The target was a Tir chaperone family protein from unclassified Verrucomicrobiota.

Target sequence: MSVENYKQLLSELGQAVGLPDLAPDKDNYCCLGFDDKIITHLQYSDANEVLMLFAQLGVIDEDKVNDIYPRLLKANLFWQGTGGATIGVDDETREVLISYQTPMQFMDFPKFQELLEGFINTAELWINTLEAVQHGEGVTLNTKKAAKSTPSSGKEFPGIRA

Starting binder: MAKRKVSKSKKLSLSGKGKARYIFLIDLDGNPYSEEFTEQIIRFRAKMRGLSEEEAARLVEEYRRRRQ

A model of the two together, with the target as the first chain:
Amino acid sequence: MSVENYKQLLSELGQAVGLPDLAPDKDNYCCLGFDDKIITHLQYSDANEVLMLFAQLGVIDEDKVNDIYPRLLKANLFWQGTGGATIGVDDETREVLISYQTPMQFMDFPKFQELLEGFINTAELWINTLEAVQHGEGVTLNTKKAAKSTPSSGKEFPGIRA
Amino acid sequence: MAKRKVSKSKKLSLSGKGKARYIFLIDLDGNPYSEEFTEQIIRFRAKMRGLSEEEAARLVEEYRRRRQ
Repeated sequence: MSVENYKQLLSELGQAVGLPDLAPDKDNYCCLGFDDKIITHLQYSDANEVLMLFAQLGVIDEDKVNDIYPRLLKANLFWQGTGGATIGVDDETREVLISYQTPMQFMDFPKFQELLEGFINTAELWINTLEAVQHGEGVTLNTKKAAKSTPSSGKEFPGIRA
Repeated sequence: MAKRKVSKSKKLSLSGKGKARYIFLIDLDGNPYSEEFTEQIIRFRAKMRGLSEEEAARLVEEYRRRRQ
């Protein structure tokens, strides 16, 4: 029932945004792109009867960890910077992800649209913020640490920028 | 790099009231991502499904075979 509601809501979304083929795959997974920048993964979990949303926000250069990780922790405190989502990092890869889970039982389309839009808006904000801080633009933070961003070829996650 | 994955998507607001965006479906099997990135996504999905690491590794190997 919960998974069928998820499938129905995706069908409704596809109709609303002009993607008539929008449907989850055999594993109840769907991947959506927004503005060639935000890539959002939707994975239904049968075990927990929840929809899991997640998106990659960026990969943190080793020399930026001490500046960035405390900001991520602050954003999670009472969800003040995450809009109800959770931001985490993979300590081996320094990859930053944002995730959100929601029961799909009794989810309706207006709530689904608002939930997805809020998640995308928050992901975009963090992608832009992390990009700016790591490239040493300093526009928001006025920092001088950008000169340490030498190419670390062992960290080439496919963060494709158009 | 942004490849054309647009299935006739126009700039649309998800809620009808918020920021309008280009929206498109991404097919990971024929996707624009590098092999390494796609494999990582497969592993993250497996974790979220509650699969074991052994099962996740198997899914990655199946992906590698399909791609060849």

All structures and outcomes here were computed, and none reflects a measured affinity.

## Trial 1

The binder mutations p.Arg21Glu + p.Leu28Arg + p.Arg49Lys gave a large predicted loss. Binder Arg21 had formed salt bridges with target Asp35 and Glu124, Leu28 had rested against target Tyr29, and Arg49 had paired with target Asp27. The variant could not be placed reliably, so repulsion of the new glutamate was only a possible cause.

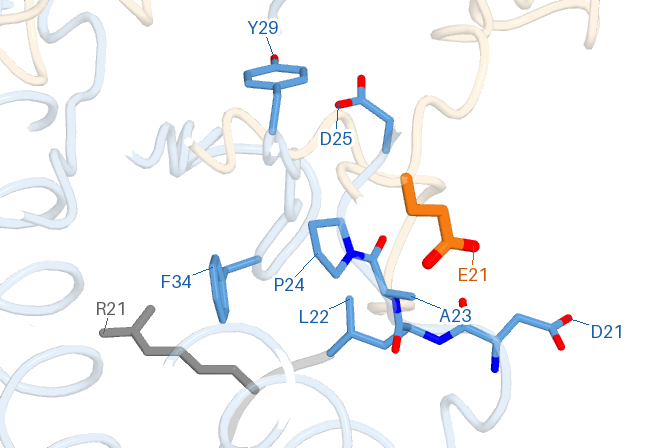
p.Arg21Glu is overlaid on the earlier pose, with the old side chain gray, the new one orange, and target residues including Asp21, Asp25 and Phe34 blue. The close-ups each come from a single predicted structure, whose polar contacts are dashed; the discussion ignores those that don't recur across predictions.

## Trial 2

The calculation favored p.Tyr22Lys + p.Ile41Val, which became the baseline. Binder Lys22 kept the backbone hydrogen bonds to target Asp35 and added a salt bridge to Asp36, plausibly suiting this acidic loop. The smaller Val41 still touched target His41 but no longer Phe54. Neither mutation was tested alone.

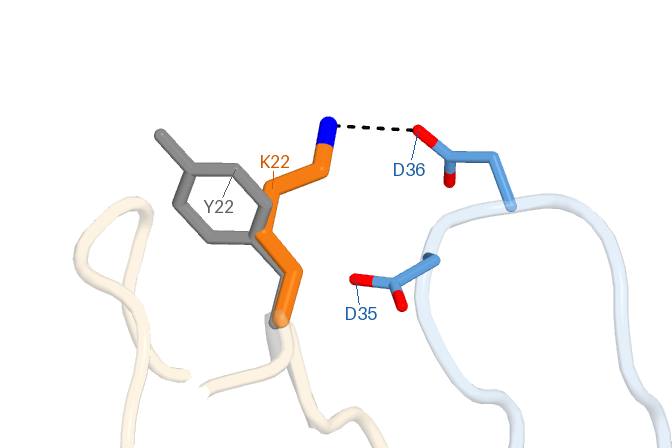
p.Tyr22Lys is shown with target Asp35 and Asp36.

## Trial 3

p.Leu12Arg + p.Lys22Tyr + p.Phe24Asp ranked far lower than the baseline. Binder Leu12 had touched target Val17, Lys22 had paired with target Asp36, and the Phe24 backbone had bonded to target Gly33. No dependable binding mode emerged, leaving the cause unresolved.

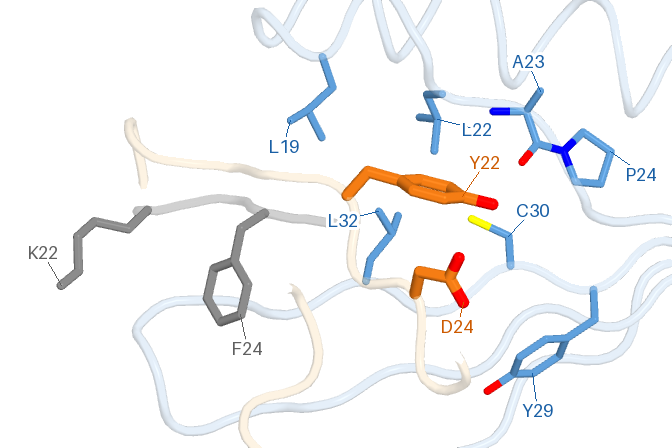
p.Lys22Tyr + p.Phe24Asp is overlaid on the earlier pose, with target Leu19, Tyr29 and Leu32.

## Trial 4

p.Leu14Lys + p.Phe24Met + p.Val41Asn was predicted to be strongly deleterious. Binder Leu14 had nestled against target Phe34, Leu116 and Glu117, whereas lysine only grazed Gln113, and the neighboring binder serines lost their hydrogen bonds. Met24 kept the backbone bond to target Gly33, and Asn41 bonded to target Tyr29 and His41. A charge at the largely nonpolar Leu14 site seemed the likeliest problem.

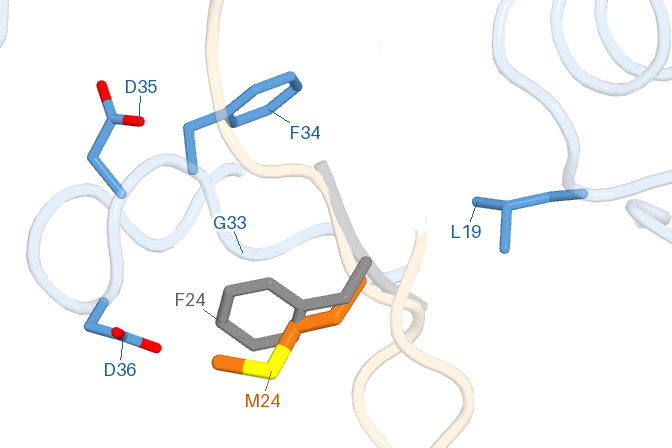
p.Phe24Met is shown with target Gly33, Phe34 and Asp36.

## Trial 5

p.Ser7Arg + p.Ile26Gln was disfavored. Binder position 7 lost its contact with target Leu19. Gln26 retained the backbone bond to target Cys31 but lost contact with Gly33, and its polar amide may have been a poor match for target Leu32 and Ile39.

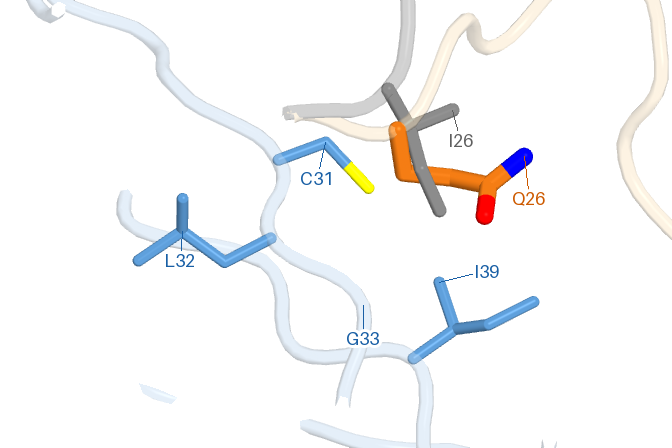
p.Ile26Gln is shown with target Cys31, Leu32, Gly33 and Ile39.

## Trial 6

p.Leu12Met + p.Lys19Tyr + p.Lys22Phe was expected to hurt substantially. Binder Leu12 had touched target Val17, while Lys19 and Lys22 had formed salt bridges with target Glu124 and Asp36, respectively. Aromatic rings cannot supply those charges, which may have mattered, but the modelled complex was too uncertain to tell.

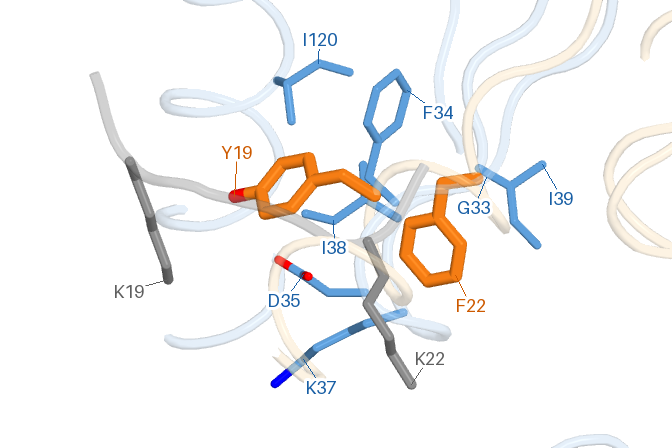
p.Lys19Tyr + p.Lys22Phe is overlaid on the earlier pose, with target Phe34, Asp35 and Ile120.

## Trial 7

p.Leu12Gln + p.Ser34Thr + p.Lys47Arg ranked lower. Binder Gln12 added a hydrogen bond to the target Val17 backbone, but Ser13 and Ser15 of the binder lost bonds to target Glu117. Arg47 did not retain the salt bridge to target Asp90, and binder position 34 remained unengaged. The losses apparently outweighed the new bond.

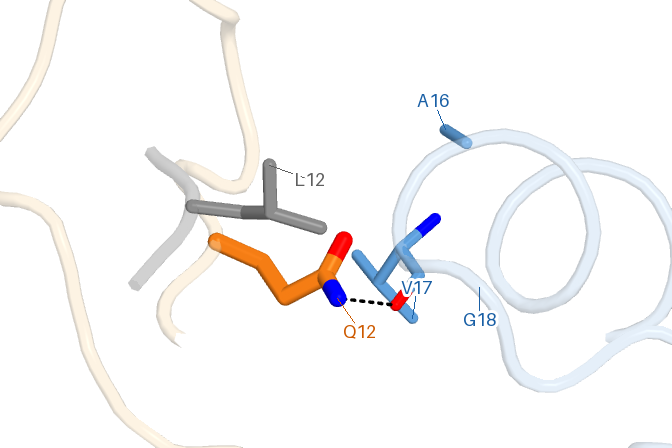
p.Leu12Gln is shown with target Ala16, Val17 and Gly18.

## Trial 8

For p.Lys22His + p.Ile23Trp, a loss was predicted. Binder His22, likely uncharged, lacked the salt bridge to target Asp36. In the binder strand, Trp23 reached beyond target Val17 and Phe34 to Leu13 and Leu116. Binder Leu14 meanwhile left target Phe34 and Leu116, suggesting that the bulky ring competed for its space.

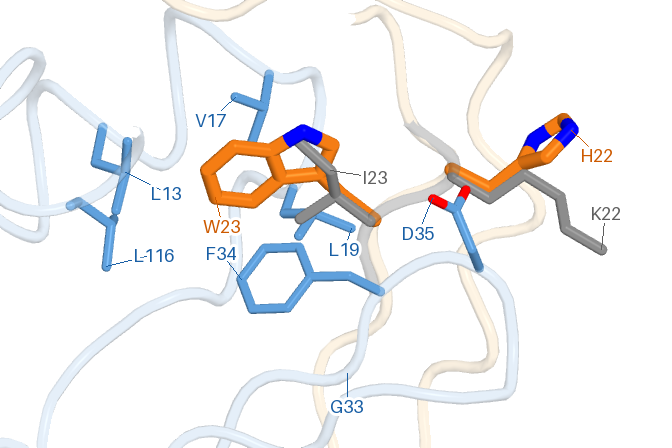
p.Lys22His + p.Ile23Trp is shown with target Leu13, Val17, Phe34, Asp35 and Leu116.

## Trial 9

p.Leu28Ile + p.Pro32Leu + p.Tyr33Lys was disfavored by the calculation. Binder Ile28 preserved contact with target Tyr29, while Leu32 lost proline's marginal contacts. Lys33 gave up the tyrosine's packing against target Ile39, a nonpolar contact whose loss may have contributed.

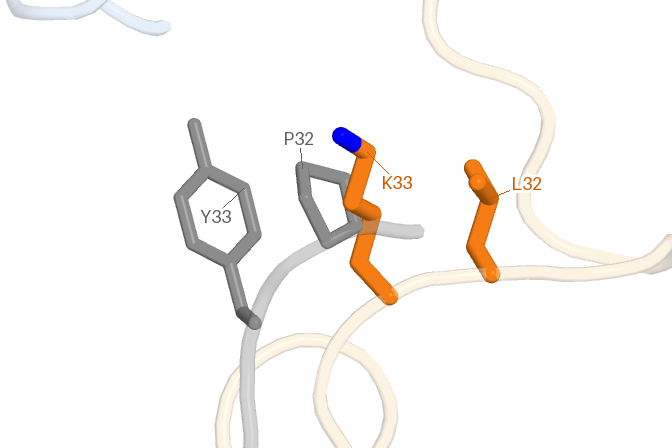
p.Pro32Leu + p.Tyr33Lys is shown with the old binder overlaid on the new pose and no target residue nearby.

## Trial 10

p.Phe24Glu + p.Gln40Arg + p.Arg49Leu was predicted to be beneficial and became the baseline. In the binder helix, Arg40 replaced a glancing contact with a salt bridge to target Glu95, and Leu49 touched target Ser45 as well as Gln43. Binder Glu24 kept the backbone bond to target Gly33, although it lay near the like-charged Asp36. The helix contacts may have outweighed any repulsion.

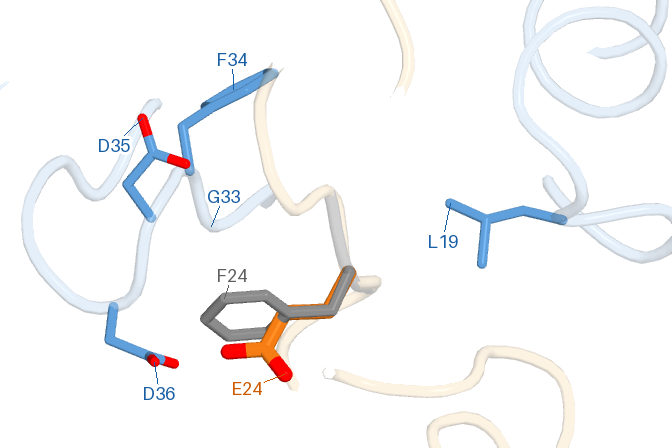
p.Phe24Glu is shown with target Gly33, Asp35 and Asp36.

## Trial 11

p.Leu14Ile + p.Gly18Val + p.Tyr33Phe produced a large predicted loss. The binder shifted, Ile14 disengaged, and its loop neighbors lost contacts with target Val17 and Glu117. Val18 stayed peripheral, while Phe33 moved from target Ile39 to His41, Phe54, Gln56 and Leu97. Leucine's shape may have mattered at binder position 14, although replacing a flexible glycine could also have strained the loop.

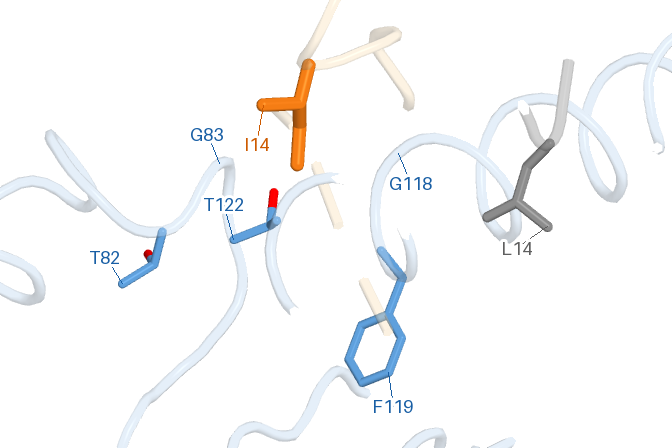
p.Leu14Ile is shown with the old binder overlaid on the new pose, near target Thr82, Phe119 and Thr122.

## Trial 12

p.Ile23Leu + p.Val41Ala + p.Arg45Asn ranked far lower. Binder Leu23 still touched target Val17 and Phe34, but Ala41 lost target His41, and Asn45 lost target Tyr29, Gln43 and Phe54. The binder moved, possibly because the shorter side chains no longer supported its helix.

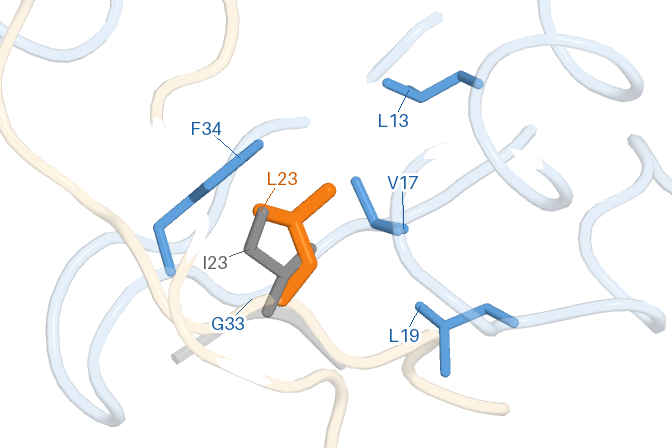
p.Ile23Leu is shown with target Leu13, Val17 and Phe34.

## Trial 13

p.Pro32Ala + p.Thr38Gly + p.Phe44Ile was expected to help and was carried forward as the baseline. Binder positions 32 and 38 had no stable target contact before or after. Ile44 kept target Phe54 and Leu97 and added Gln56, while binder Arg40 gained a salt bridge to target Asp90 and a hydrogen bond to Thr93. The mutations together may have let the helix settle more favorably.

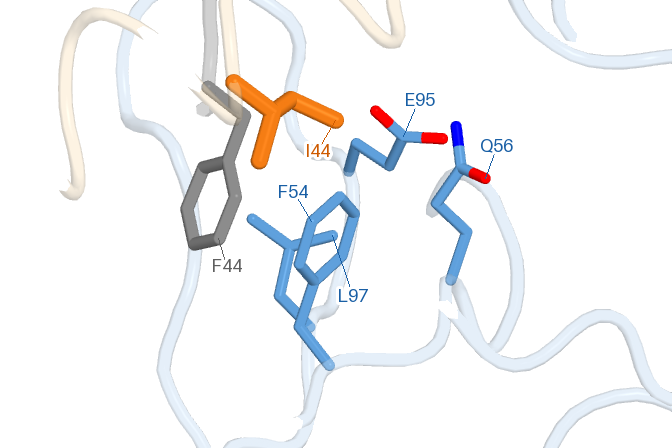
p.Phe44Ile is shown with target Phe54, Gln56, Glu95 and Leu97.

## Trial 14

p.Arg40Gln + p.Leu49Tyr was strongly disfavored. Binder Gln40 bonded to target Gln56 but lacked arginine's links to Asp90, Thr93 and Glu95. Tyr49 hydrogen-bonded to target Gln43 and lost Ser45. Removing a positive charge from beside the acidic residues probably contributed.

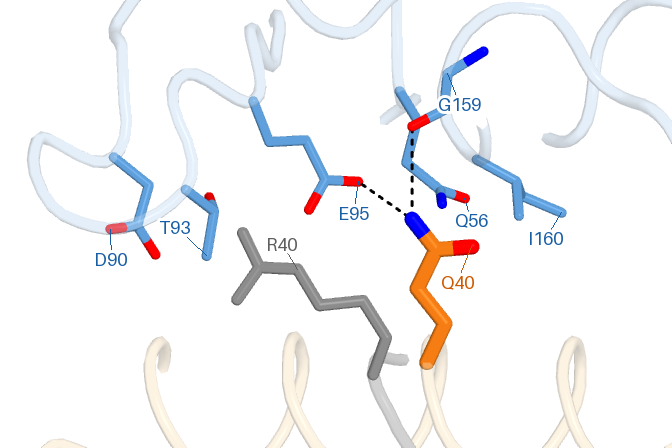
p.Arg40Gln is shown with target Gln56, Asp90, Thr93 and Glu95.

## Trial 15

With p.Leu14Lys + p.Phe37Leu + p.Leu49Val, the predicted loss was large. The binder changed position, and neither Lys14 nor Val49 held a lasting contact. Leu37 met target Thr143 instead of Ile39 and Gln56. As in trial 4, lysine at position 14 accompanied lost loop contacts, consistent with a need for a nonpolar anchor.

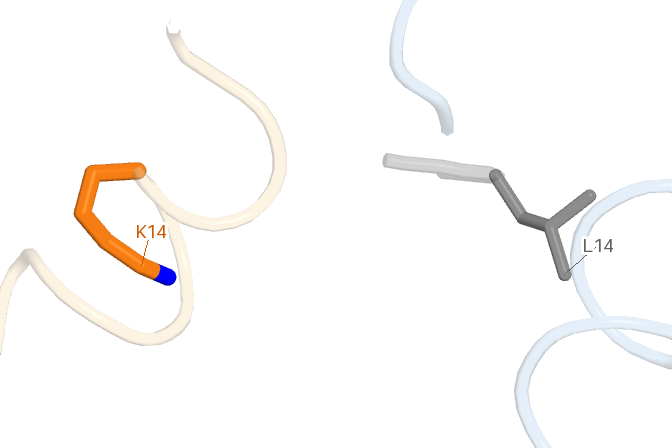
p.Leu14Lys is shown with the old binder overlaid on the new pose and no target residue within range.

## Trial 16

p.Ser15Gln + p.Leu28Arg was predicted to be highly deleterious. Binder Gln15 lost the hydrogen bonds to target Glu117, and nearby Ser13 and Leu14 of the binder also lost contacts, suggesting that the loop relied on a small serine. Arg28 exchanged packing against target Tyr29 for a salt bridge to Asp25, but approached the positive target Lys26.

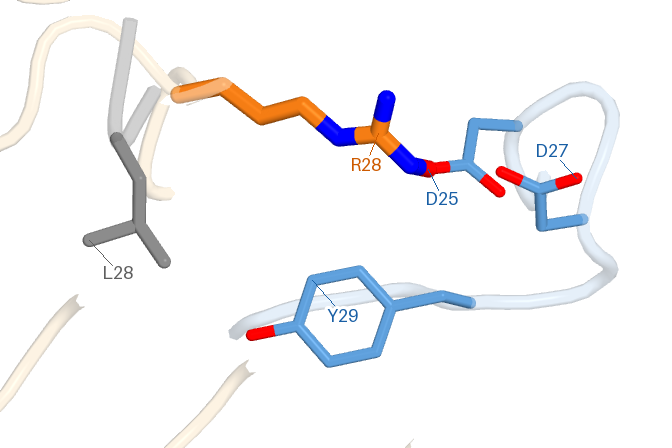
p.Leu28Arg is shown with target Asp25, Asp27 and Tyr29.

## Trial 17

p.Ser34Ala + p.Phe37Met + p.Met48Phe ranked much lower. Binder position 34 remained unengaged, and Met37 kept target Gln56 but lost Ile39. Phe48 gained target Ser45 and Val50 while losing Phe54. Binder Ile44 and Lys47 also lost contacts, so the altered shapes may have unseated part of the helix.

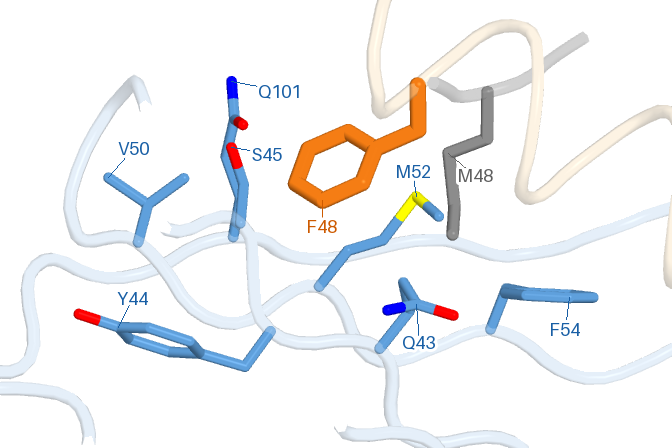
p.Met48Phe is shown with target Gln43, Ser45, Val50, Met52 and Phe54.

## Trial 18

p.Leu12Met + p.Glu24Pro + p.Ile26Met was expected to hurt greatly. The binder shifted, Met12 left target Val17, and binder positions 24 and 26 lost their backbone bonds to target Gly33 and Cys31. Proline lacks an amide hydrogen and restricts the backbone, so it plausibly disrupted the strand pairing.

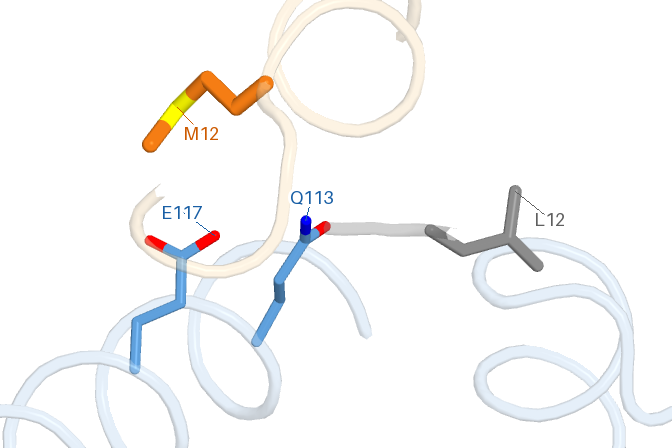
p.Leu12Met is shown with the old binder overlaid on the new pose, near target Gln113 and Glu117.

## Trial 19

p.Lys11Arg + p.Glu24Ala + p.Ser34Phe gave a predicted loss. Binder Arg11 gained a salt bridge to target Asp35, and binder Phe34 reached target Tyr29 and Cys31. Ala24 kept only its backbone bond to target Gly33, and binder Phe37 lost target Gln56. These mixed changes did not clearly explain the result.

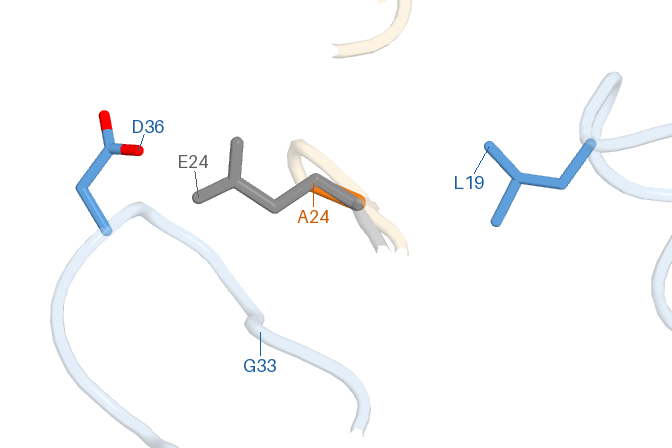
p.Glu24Ala is shown with target Leu19, Gly33 and Asp36.

## Final design

The best design came from trial 13 and ranked far higher than the start, with a confidently predicted interface. It carried p.Tyr22Lys + p.Phe24Glu + p.Pro32Ala + p.Thr38Gly + p.Gln40Arg + p.Ile41Val + p.Phe44Ile + p.Arg49Leu.

Final binder: MAKRKVSKSKKLSLSGKGKARKIELIDLDGNAYSEEFGERVIRIRAKMLGLSEEEAARLVEEYRRRRQ

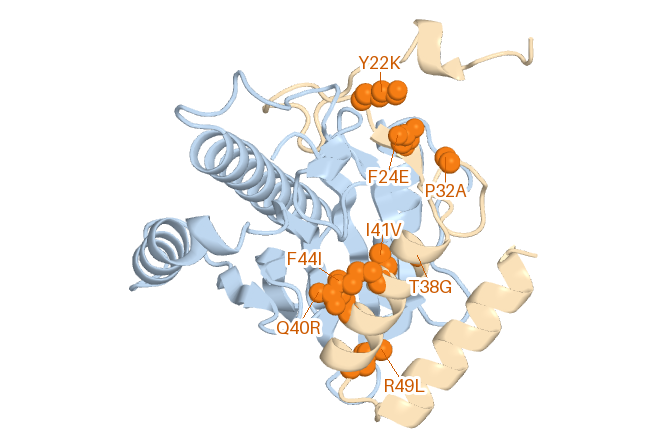
The final complex is shown with the target pale blue, the binder pale orange and the mutated side chains as orange spheres.

## What the predictions favored

Because mutations were always combined, preferences at single positions remained inferences. In the binder's extended segment, the predictions favored aliphatic Leu12, Leu14 and Ile23 against target Val17, Phe34 and Leu116, with Ser13 and Ser15 bonded to target Glu117. Positive side chains at binder positions 19, 21 and 22 complemented target Glu124, Asp35 and Asp36. The binder backbone at 24 and 26 paired with target Gly33 and Cys31, supported by nonpolar binder Ile26 and Leu28.

In and just before the binder helix, the predictions favored aromatic Tyr33 and Phe37 against target Ile39, and nonpolar Val41, Ile44, Met48 and Leu49 across the target strands bearing His41, Gln43, Phe54 and Leu97. Binder Arg45 supplied a long reach to target Tyr29 and Gln43, while Arg40 and Lys47 supplied positive charge near target Asp90 and Glu95.

The predictions argued against combinations that replaced binder Leu14, enlarged Ser15, removed the positive charges at 19, 21, 22 or 40, placed proline or tryptophan in the strand, or shortened Val41 and Arg45 together.